# Fitting a minibinder to a cupin domain

The target was a cupin type-2 domain-containing protein, a member of a family built around a small beta barrel. The site of interest spanned several of its strands, the neighboring loops and a short helix near the C-terminus.

Target sequence: MEQESANFQFENGIEWEDLGGGVRRQIMGYNDDIMMVKVRFETGGVGAPHTHPHSQVTYVASGIFKFTTDGETQIVRAGDGVYMKPGVLHGCECLEAGVVIDTFTPLRKDFL

The binder was a 68-residue minibinder with three helices.

Starting sequence: QKKPEFNEKTFEYFLKAMETLSGQKLGAEDKKYLKKWFKKYLKYFAGFKSPEEILEFLKKNKSKLFPH

Predicted structure:
């Protein structure tokens, strides 16, 4: 089954999915080949360590995060990017409340 | 509220569950990272008696634990 979003995603017209633990998500566009999501963290919010087969890039739009990927840990802040290769164990901790933008290829069908 | 203590046996169960979920063996650096995380979030794992119980917990809570 092919999946595809509308062309435009307006933040104020989309409900935030409450993931618990001070973490919320909005889907910001997709088709079968690609998906972008926005994830908002309160200070202390955690992206627990996990793997997935998707390639992922993450842009830090605001806040400060400690990201771990492929055994490397770095502090990243607004303007920084993070790359997660397919299958890599990765996670993050929000040190100062903020927003990250995650883009996946192929789409994260499990978010739908 | 009293914090639960680290339990090496429960951590071994958690590691087996994570290997099952990921479909791959975890390297030494991965295990170090997971151990730090596991110690920080011990309350989620108190009382589990097997890797299968931890695996089911992780599956049921996937969207809450893994927002990325």
């Amino acid at each position: 089954m092919e999946q595809e979003s509308a062309n435009f995603q307006f933040e104020n017209g989309i409900e935030w999915e409450d993931l618990g633990g001070g973490v919320r998500r909005q889907i910001m566009g997709y088709n079968d080949d690609i998906m972008m999501v926005k994830v908002r963290f309160e200070t202390g919010g955690v992206g627990a360590p996990h793997t997935h087969p998707h390639s992922q890039v993450t842009y830090v739009a605001s806040g400060i995060f400690k990201f771990t990927t492929d055994g490397e840990t770095q502090i990243v802040r607004a303007g920084d990017g993070v790359y997660m290769k397919p299958g890599v164990l990765h996670g993050c901790e929000c040190l100062e409340a903020g927003v990250v933008i995650d883009t996946f290829t192929p789409l994260r069908k499990d978010f739908l | 509220q009293k914090k639960p203590e680290f339990n090496e046996k429960t951590f071994e169960y958690f590691l087996k569950a994570m290997e099952t979920l990921s479909g791959q063996k975890l390297g030494a650096e991965d295990k170090k990272y997971l151990k730090k995380w596991f110690k920080k979030y011990l309350k989620y794992f108190a009382g589990f008696k097997s890797p299968e119980e931890i695996l089911e917990f992780l599956k049921k809570n996937k969207s809450k634990l893994f927002p990325h």

All structures and binding changes here were computed, and none was measured in the lab. Each variant was made from, and compared with, the best design so far, called the template.

## 1. Tyr33Asp

Tyr33 sat in the binder's second helix. The starting design could not be placed reliably on the target, so its contacts were unknown. Tyr33Asp produced tighter predicted binding and became the template.

The aspartate rested against target Pro49 and formed a salt bridge with Lys66, though it also lay near the like-charged Glu93. Shedding the bulky ring may have mattered more than gaining a charge.

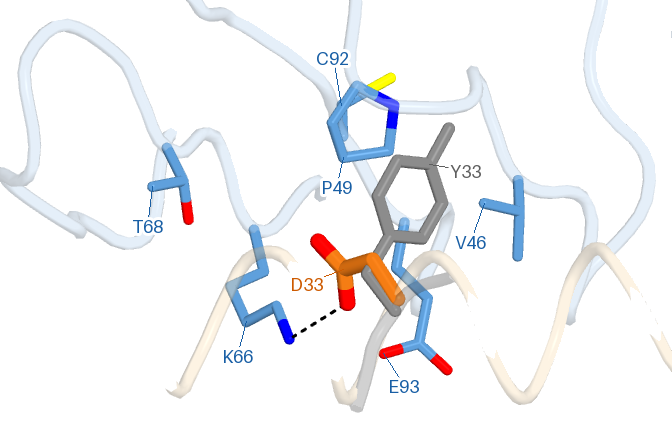
Tyr33Asp near target Pro49, Lys66 and Glu93 (blue), with the old binder laid onto the new pose, the old side chain gray and the new one orange. Each close-up shows one of several predicted models, with close polar atoms joined by dashes; the discussion ignores those that don't recur across predictions.

## 2. Asp30Leu

Binder Asp30, one helical turn earlier, lay against target Pro49 and Leu89. Per the model, Asp30Leu probably lowered affinity, so the aspartate stayed.

Leucine kept both contacts and added target Thr68, but the interface shifted elsewhere. Some contacts appeared and others vanished, including a hydrogen bond from binder Tyr41 to the backbone of target Gly21. That rearrangement may have outweighed the local gain.

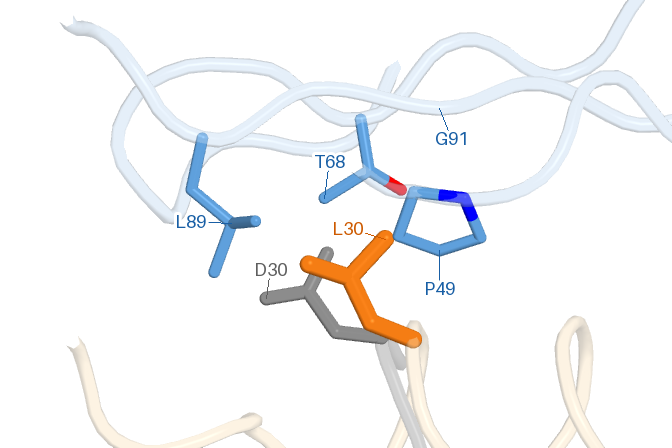
Asp30Leu beside target Pro49, Thr68 and Leu89.

## 3. Lys36Glu

Lys36, in the binder's second helix, formed a salt bridge with target Glu93 while sitting near the positive target Lys66. With Lys36Glu, the predicted grip loosened sharply, and the mutation was dropped.

The binder no longer had a dependable placement. Reversing the charge probably turned attraction to Glu93 into repulsion.

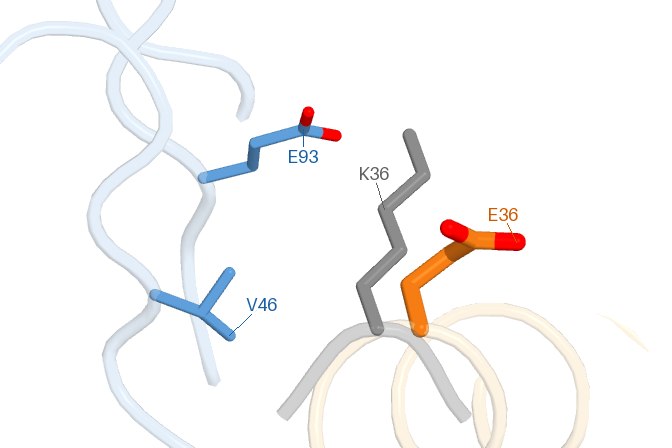
Lys36Glu beside target Val46 and Glu93.

## 4. Gln24Val

Gln24, in the loop after the binder's first helix, hydrogen-bonded to the backbone of target Gly87. Gln24Val greatly weakened predicted binding and was not kept.

The model could not settle on a bound arrangement. Valine's side chain cannot form hydrogen bonds, and this particular template may have depended on that tether.

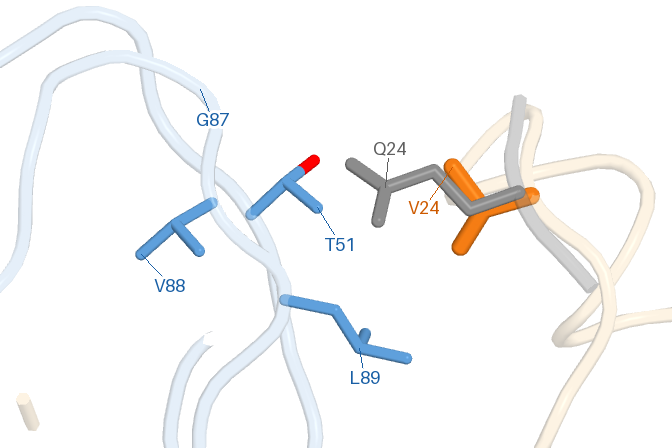
Gln24Val near target Thr51, Gly87 and Leu89.

## 5. Leu65Met

Leu65, in the binder's third helix, had no consistent contact with the target. The computed verdict on Leu65Met was that binding held about steady, and the template stood.

Methionine only grazed target Ala48. Exchanging hydrophobic side chains at the fringe of the interface probably changed too little to matter.

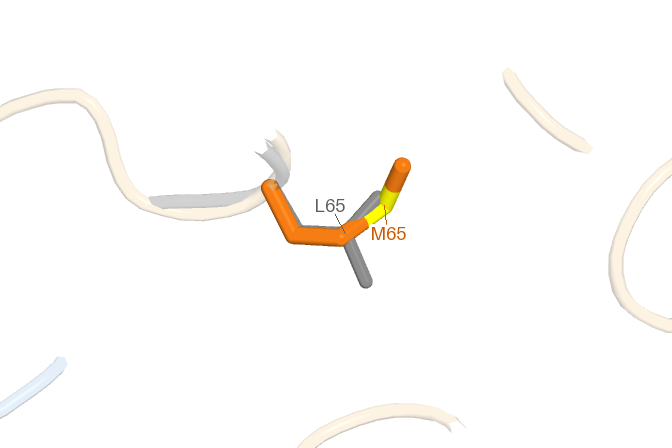
Leu65Met, with no target residue close enough to draw.

## 6. Leu21Tyr, Gln24Val, Asp30Glu and Ser63Gly

In the template, binder Leu21 brushed target Thr51, Gln24 bonded to target Gly87, Asp30 met target Pro49 and Leu89, and Ser63 touched target Asp110. The combined variant was predicted to bind far less tightly and was discarded.

Its placement was too uncertain to assign contacts. Gln24Val had already been damaging alone in this template and could explain the result, leaving the other mutations' effects unknown.

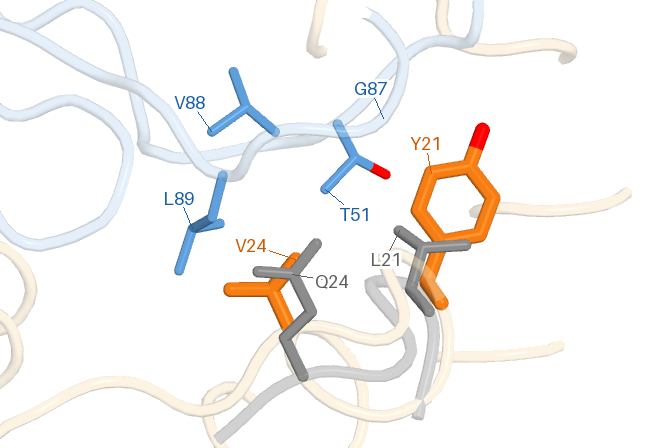
Gln24Val and Leu21Tyr near target Thr51, Gly87 and Leu89, with the variant laid onto the template's pose.

## 7. Pro67Ala

Pro67, in the binder's C-terminal tail, leaned on target Leu19. Compared with the template, Pro67Ala gave tighter modelled binding and was carried forward.

Alanine lightly touched target Leu19, Val23, Arg25, Val39, Asp102 and Phe111. Next door, binder His68 left target Gly47, Ala48 and His90 to meet target Phe41 and hydrogen-bond to Asp102. Proline restricts the backbone, so removing it plausibly let the tail settle into a better position.

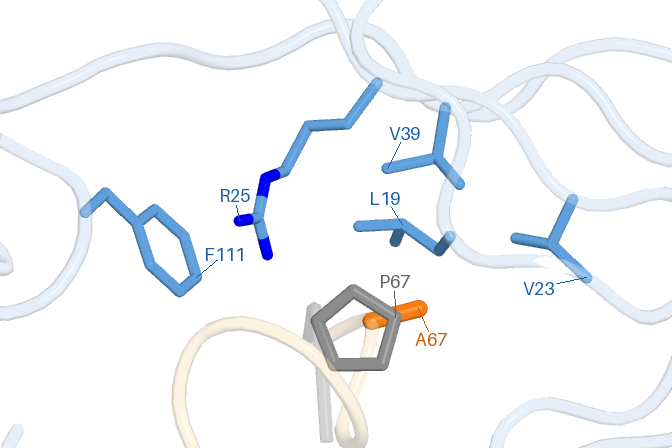
Pro67Ala among target Leu19, Val23, Arg25, Val39 and Phe111.

## 8. Leu34Arg

Leu34, in the binder's second helix, pressed against target Pro49. According to the model, Leu34Arg probably cut affinity severely, so leucine remained.

No trustworthy complex emerged. A long, charged side chain likely suited this nonpolar contact poorly, since burying a charge without a partner is costly.

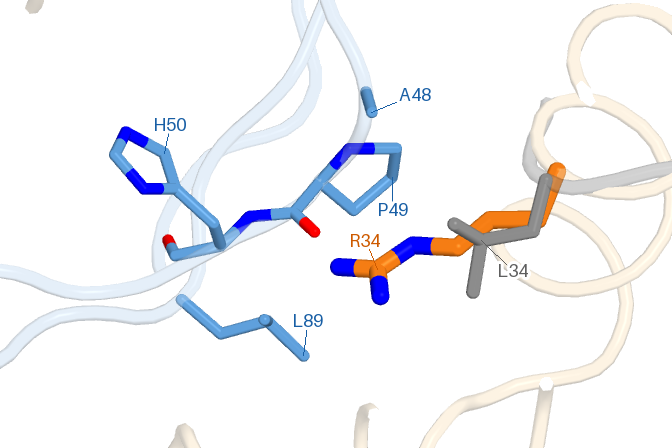
Leu34Arg near target Ala48, Pro49 and His50, with the variant laid onto the template's pose.

## 9. Asp33Leu

Binder Asp33 still touched target Pro49, paired with Lys66 and sat near Glu93. With Asp33Leu, the predicted grip neither tightened nor loosened appreciably, and aspartate stayed.

Leucine lay across target Pro49, Gly91, Cys92 and Glu93. Broader packing and relief from charge repulsion seem to have offset the lost salt bridge.

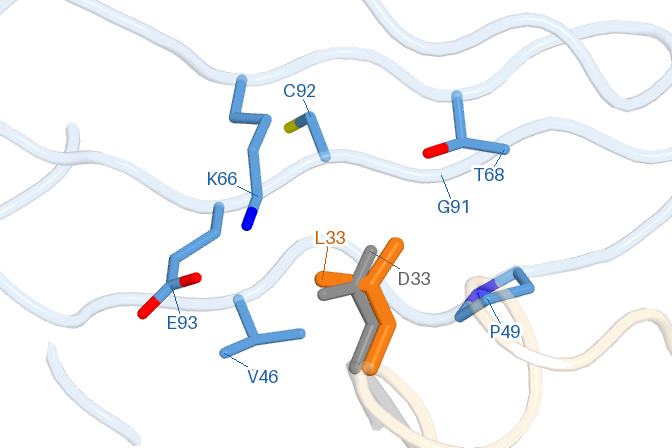
Asp33Leu near target Pro49, Lys66, Cys92 and Glu93.

## 10. Leu26Val

Leu26, in the loop before the binder's second helix, made glancing contact with target Leu89. Leu26Val had essentially no effect on predicted binding and was not adopted.

Valine skimmed the same residue, and binder Asp30 gained contact with target Thr68. Either hydrophobic side chain apparently sufficed for so light a touch.

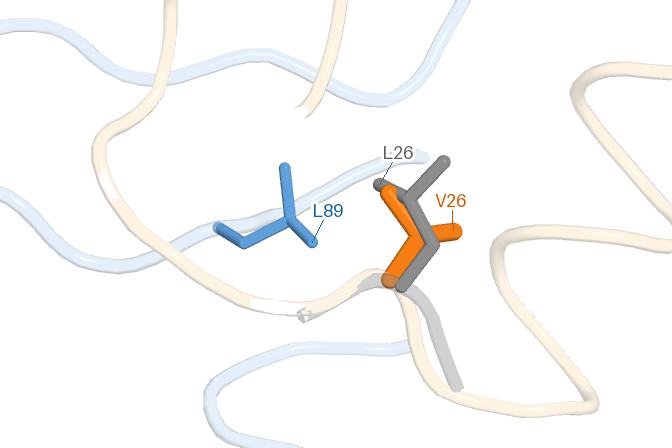
Leu26Val beside target Leu89.

## 11. Asp30His, Leu34Phe, Tyr41Thr and Ala67Leu

Binder Asp30 and Leu34 both met target Pro49, Tyr41 hydrogen-bonded to the backbone of target Leu19 and Gly20, and Ala67 made its light tail contacts. Predicted binding worsened greatly with these mutations, leaving the template unchanged.

His30 gained a bond to the backbone of target Leu89, Phe34 added target Ala48, and Leu67 pressed on target Leu19, Val23 and Gly47. Thr41, however, lost steady contact. That loss or crowding by the larger residues may have been responsible, but the effects could not be separated.

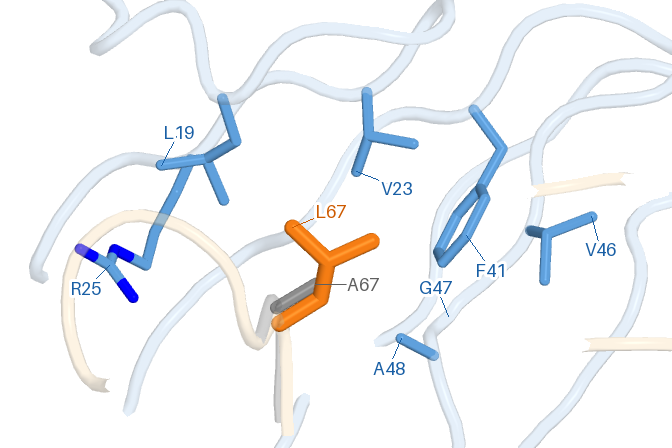
Ala67Leu near target Leu19, Val23 and Gly47.

## 12. Leu34Phe

This variant changed only binder Leu34, which rested on target Pro49. It was predicted to bind less tightly than the template and was set aside.

Phenylalanine still met Pro49, while binder Lys36 came close to the like-charged target Lys66. The larger ring may have nudged the helix without finding any new partner.

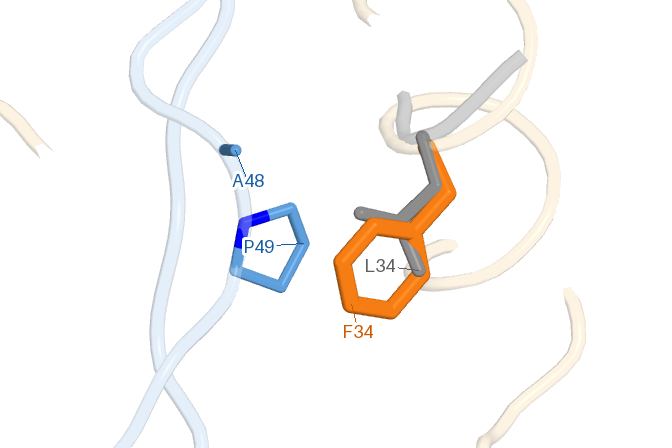
Leu34Phe beside target Ala48 and Pro49.

## 13. His68Gln

His68, the binder's last residue, touched target Phe41 and Cys92 and hydrogen-bonded to Asp102, while its backbone bonded to target His50, His52 and Arg108. His68Gln produced tighter computed binding and joined the template.

Glutamine kept those hydrogen bonds and nestled against Asp102 in place of Phe41 and Cys92. Its flexible amide perhaps fitted this polar pocket better than a rigid ring.

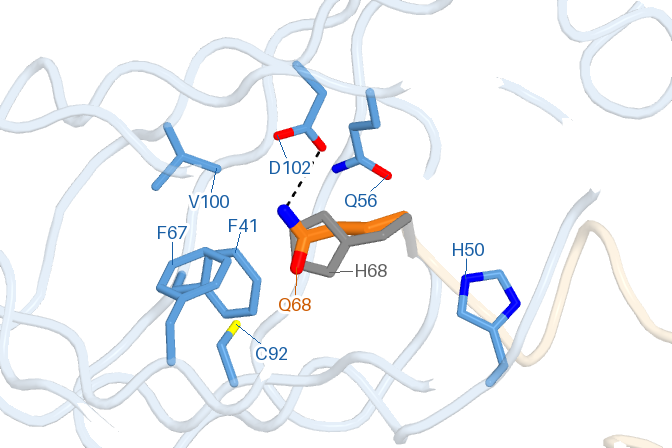
His68Gln among target Phe41, His50, Cys92 and Asp102.

## 14. Asp33Leu

In the updated template, binder Asp33 retained its neighbors, target Pro49, Lys66 and Glu93. Per the model, Asp33Leu probably left affinity about the same, so it was not kept.

Leucine covered target Val46, Pro49, Gly91, Cys92 and Glu93, but target Lys66 lost its salt bridges to binder Asp33 and Glu29. Packing again appeared to trade evenly against charge pairing.

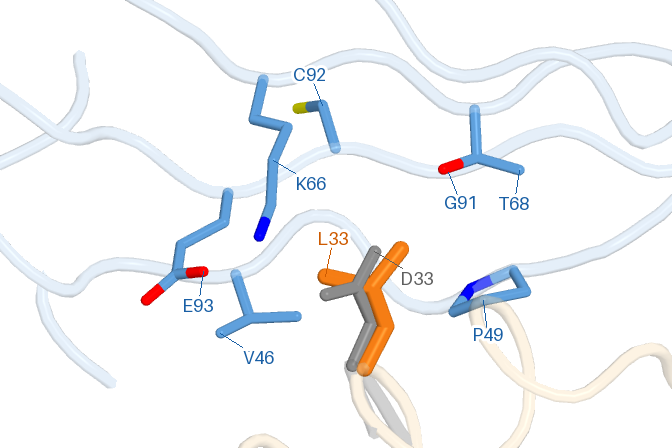
Asp33Leu near target Val46, Pro49, Lys66 and Glu93.

## 15. Lys40Gln

Lys40, late in the binder's second helix, lay against target Gly21. The modelled grip of the Lys40Gln variant was about unchanged, and the template stood.

Glutamine hydrogen-bonded to the backbone of target Gly44, and binder Tyr41 gained a bond to that of Gly21. Such bonds may have earned little because they replaced bonds to water.

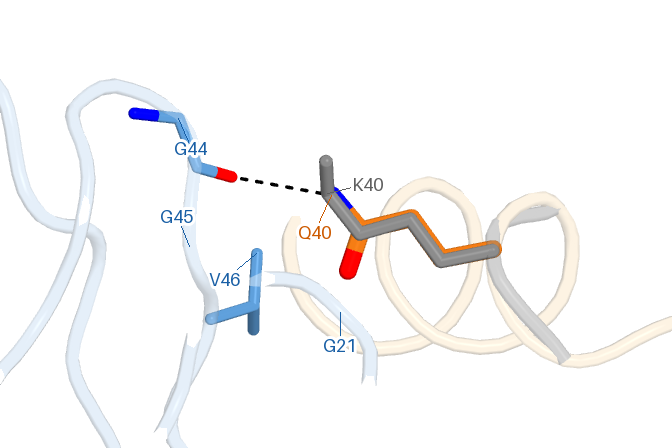
Lys40Gln near target Gly21 and Gly44.

## 16. Asp33Leu, Lys40Gln, Tyr41His and Ser63Gly

Binder Asp33 paired with target Lys66, Lys40 touched target Gly21, and Tyr41 bonded to target Leu19 and Gly20. In the third helix, Ser63 bonded to target Arg25 and Asp110. Together, the mutations improved predicted binding, and all were carried forward.

Leu33 covered target Val46, Pro49, Cys92 and Glu93. Binder Gln40 and Lys36 both bonded to the backbone of target Gly44. His41 kept the bond to target Leu19, and Gly63 held target Arg25 through its backbone but released Asp110. Asp33Leu and Lys40Gln had each been neutral alone, so the gain presumably came from the other mutations or from the combination.

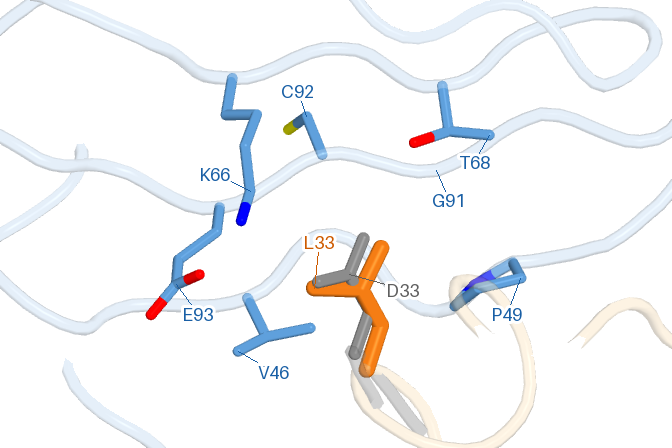
Asp33Leu among target Val46, Pro49, Cys92 and Glu93.

## 17. Trp37Phe

Trp37, in the binder's second helix, spanned target Val46 and Ala48. The model's verdict on Trp37Phe was worse binding, so tryptophan stayed.

Phenylalanine reached only Ala48, and the backbone of binder Phe66 lost its bond to target Arg25. The smaller ring probably could not cover the whole hydrophobic patch.

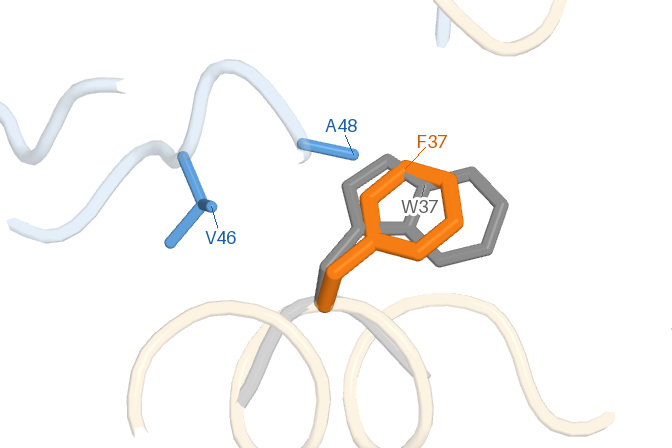
Trp37Phe beside target Val46 and Ala48.

## 18. Met18Gln, Glu29Asn, Gln40Tyr and Phe66Val

Met18, in the binder's first helix, touched target His50, and Glu29 paired with target Lys66. Gln40 met target Gly21 and Gly44, while Phe66 in the tail covered target Ala48 and His50. This variant was computed to bind far less tightly than the template and was dropped.

Gln18 merely brushed target Pro49, Asn29 traded the salt bridge for a hydrogen bond to target Thr68, and Val66 lost target Ala48. Tyr40 kept the glutamine's partners. Thinner packing and the lost charge pair were plausible causes, though no mutation was isolated.

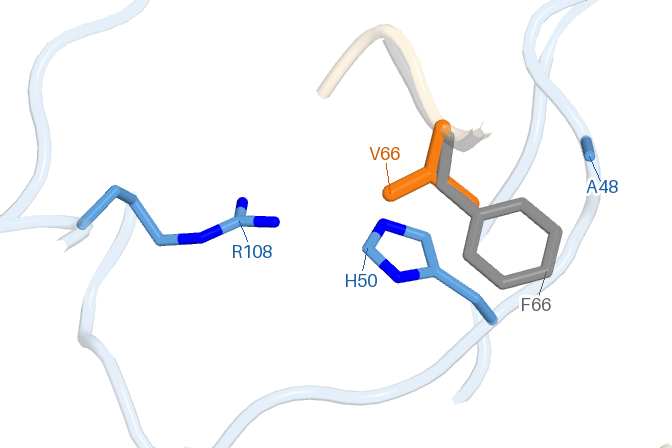
Phe66Val near target Ala48, His50 and Arg108.

## 19. Gln24Val

Binder Gln24 still hydrogen-bonded to the backbone of target Gly87. Against this template, Gln24Val produced roughly equivalent predicted binding, and glutamine was retained.

Valine rested on target Leu89, and the backbone of binder Ser22 gained a bond to target Thr51. The same mutation had been very damaging in variant 4. The intervening changes may have anchored the binder well enough to make this tether dispensable.

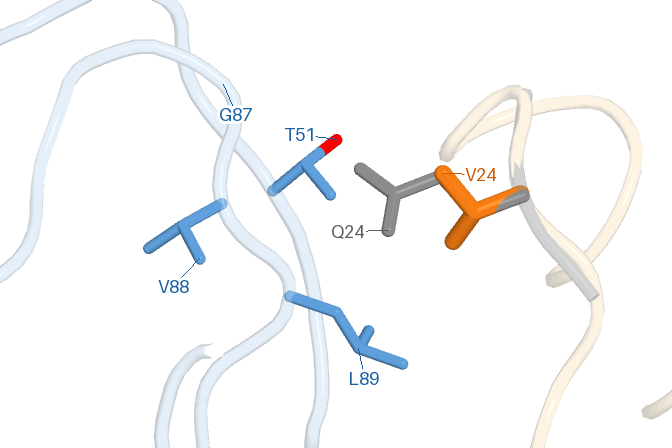
Gln24Val beside target Thr51, Gly87 and Leu89.

## The final design

Variant 16 was the best overall, with a confidently modelled interface and far better predicted binding than the start. It differed from the starting sequence by Tyr33Leu, Lys40Gln, Tyr41His, Ser63Gly, Pro67Ala and His68Gln.

Final sequence: QKKPEFNEKTFEYFLKAMETLSGQKLGAEDKKLLKKWFKQHLKYFAGFKSPEEILEFLKKNKGKLFAQ

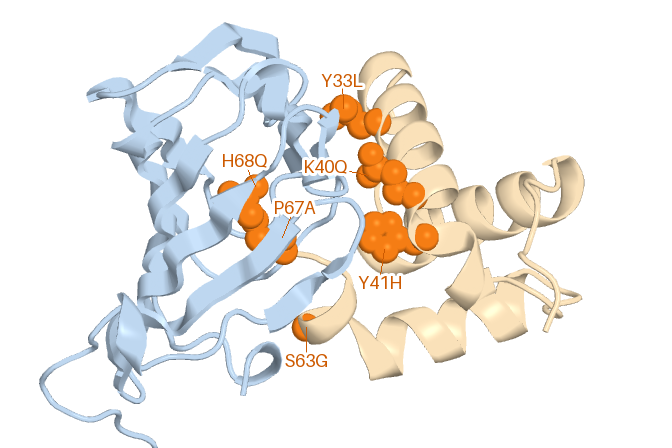
The final complex, with the target pale blue, the binder pale orange and the side chains that differ from the start as orange spheres.

## What this target wants from a binder

The predictions favored a helix laid over target Val46, Ala48 and Pro49, with leucine at binder position 34 and the broad tryptophan ring at 37. Position 33 accepted aspartate or leucine, both smaller than the original tyrosine, while position 30 preferred aspartate to leucine.

Around that patch, binder Lys36 supplied a positive partner for target Glu93, and Glu29 a negative one for target Lys66. Binder Gln40 and His41 offered hydrogen bonds to the target's backbone, though positions 29 and 41 were never tested alone.

In the tail, the predictions favored a small alanine at 67 and a polar glutamine at 68, which reached target Asp102. The tail's backbone bonded to target Arg25, His50, His52 and Arg108, while binder Phe66 and Met18 rested against His50.

The changes to avoid, by these predictions, were a negative charge at binder position 36, a charged or bulkier residue at 34, and a smaller ring at 37. Removing the Gln24 hydrogen bond was tolerated only in the later template, so a mutation's effect deserves a fresh look whenever the rest of the interface changes.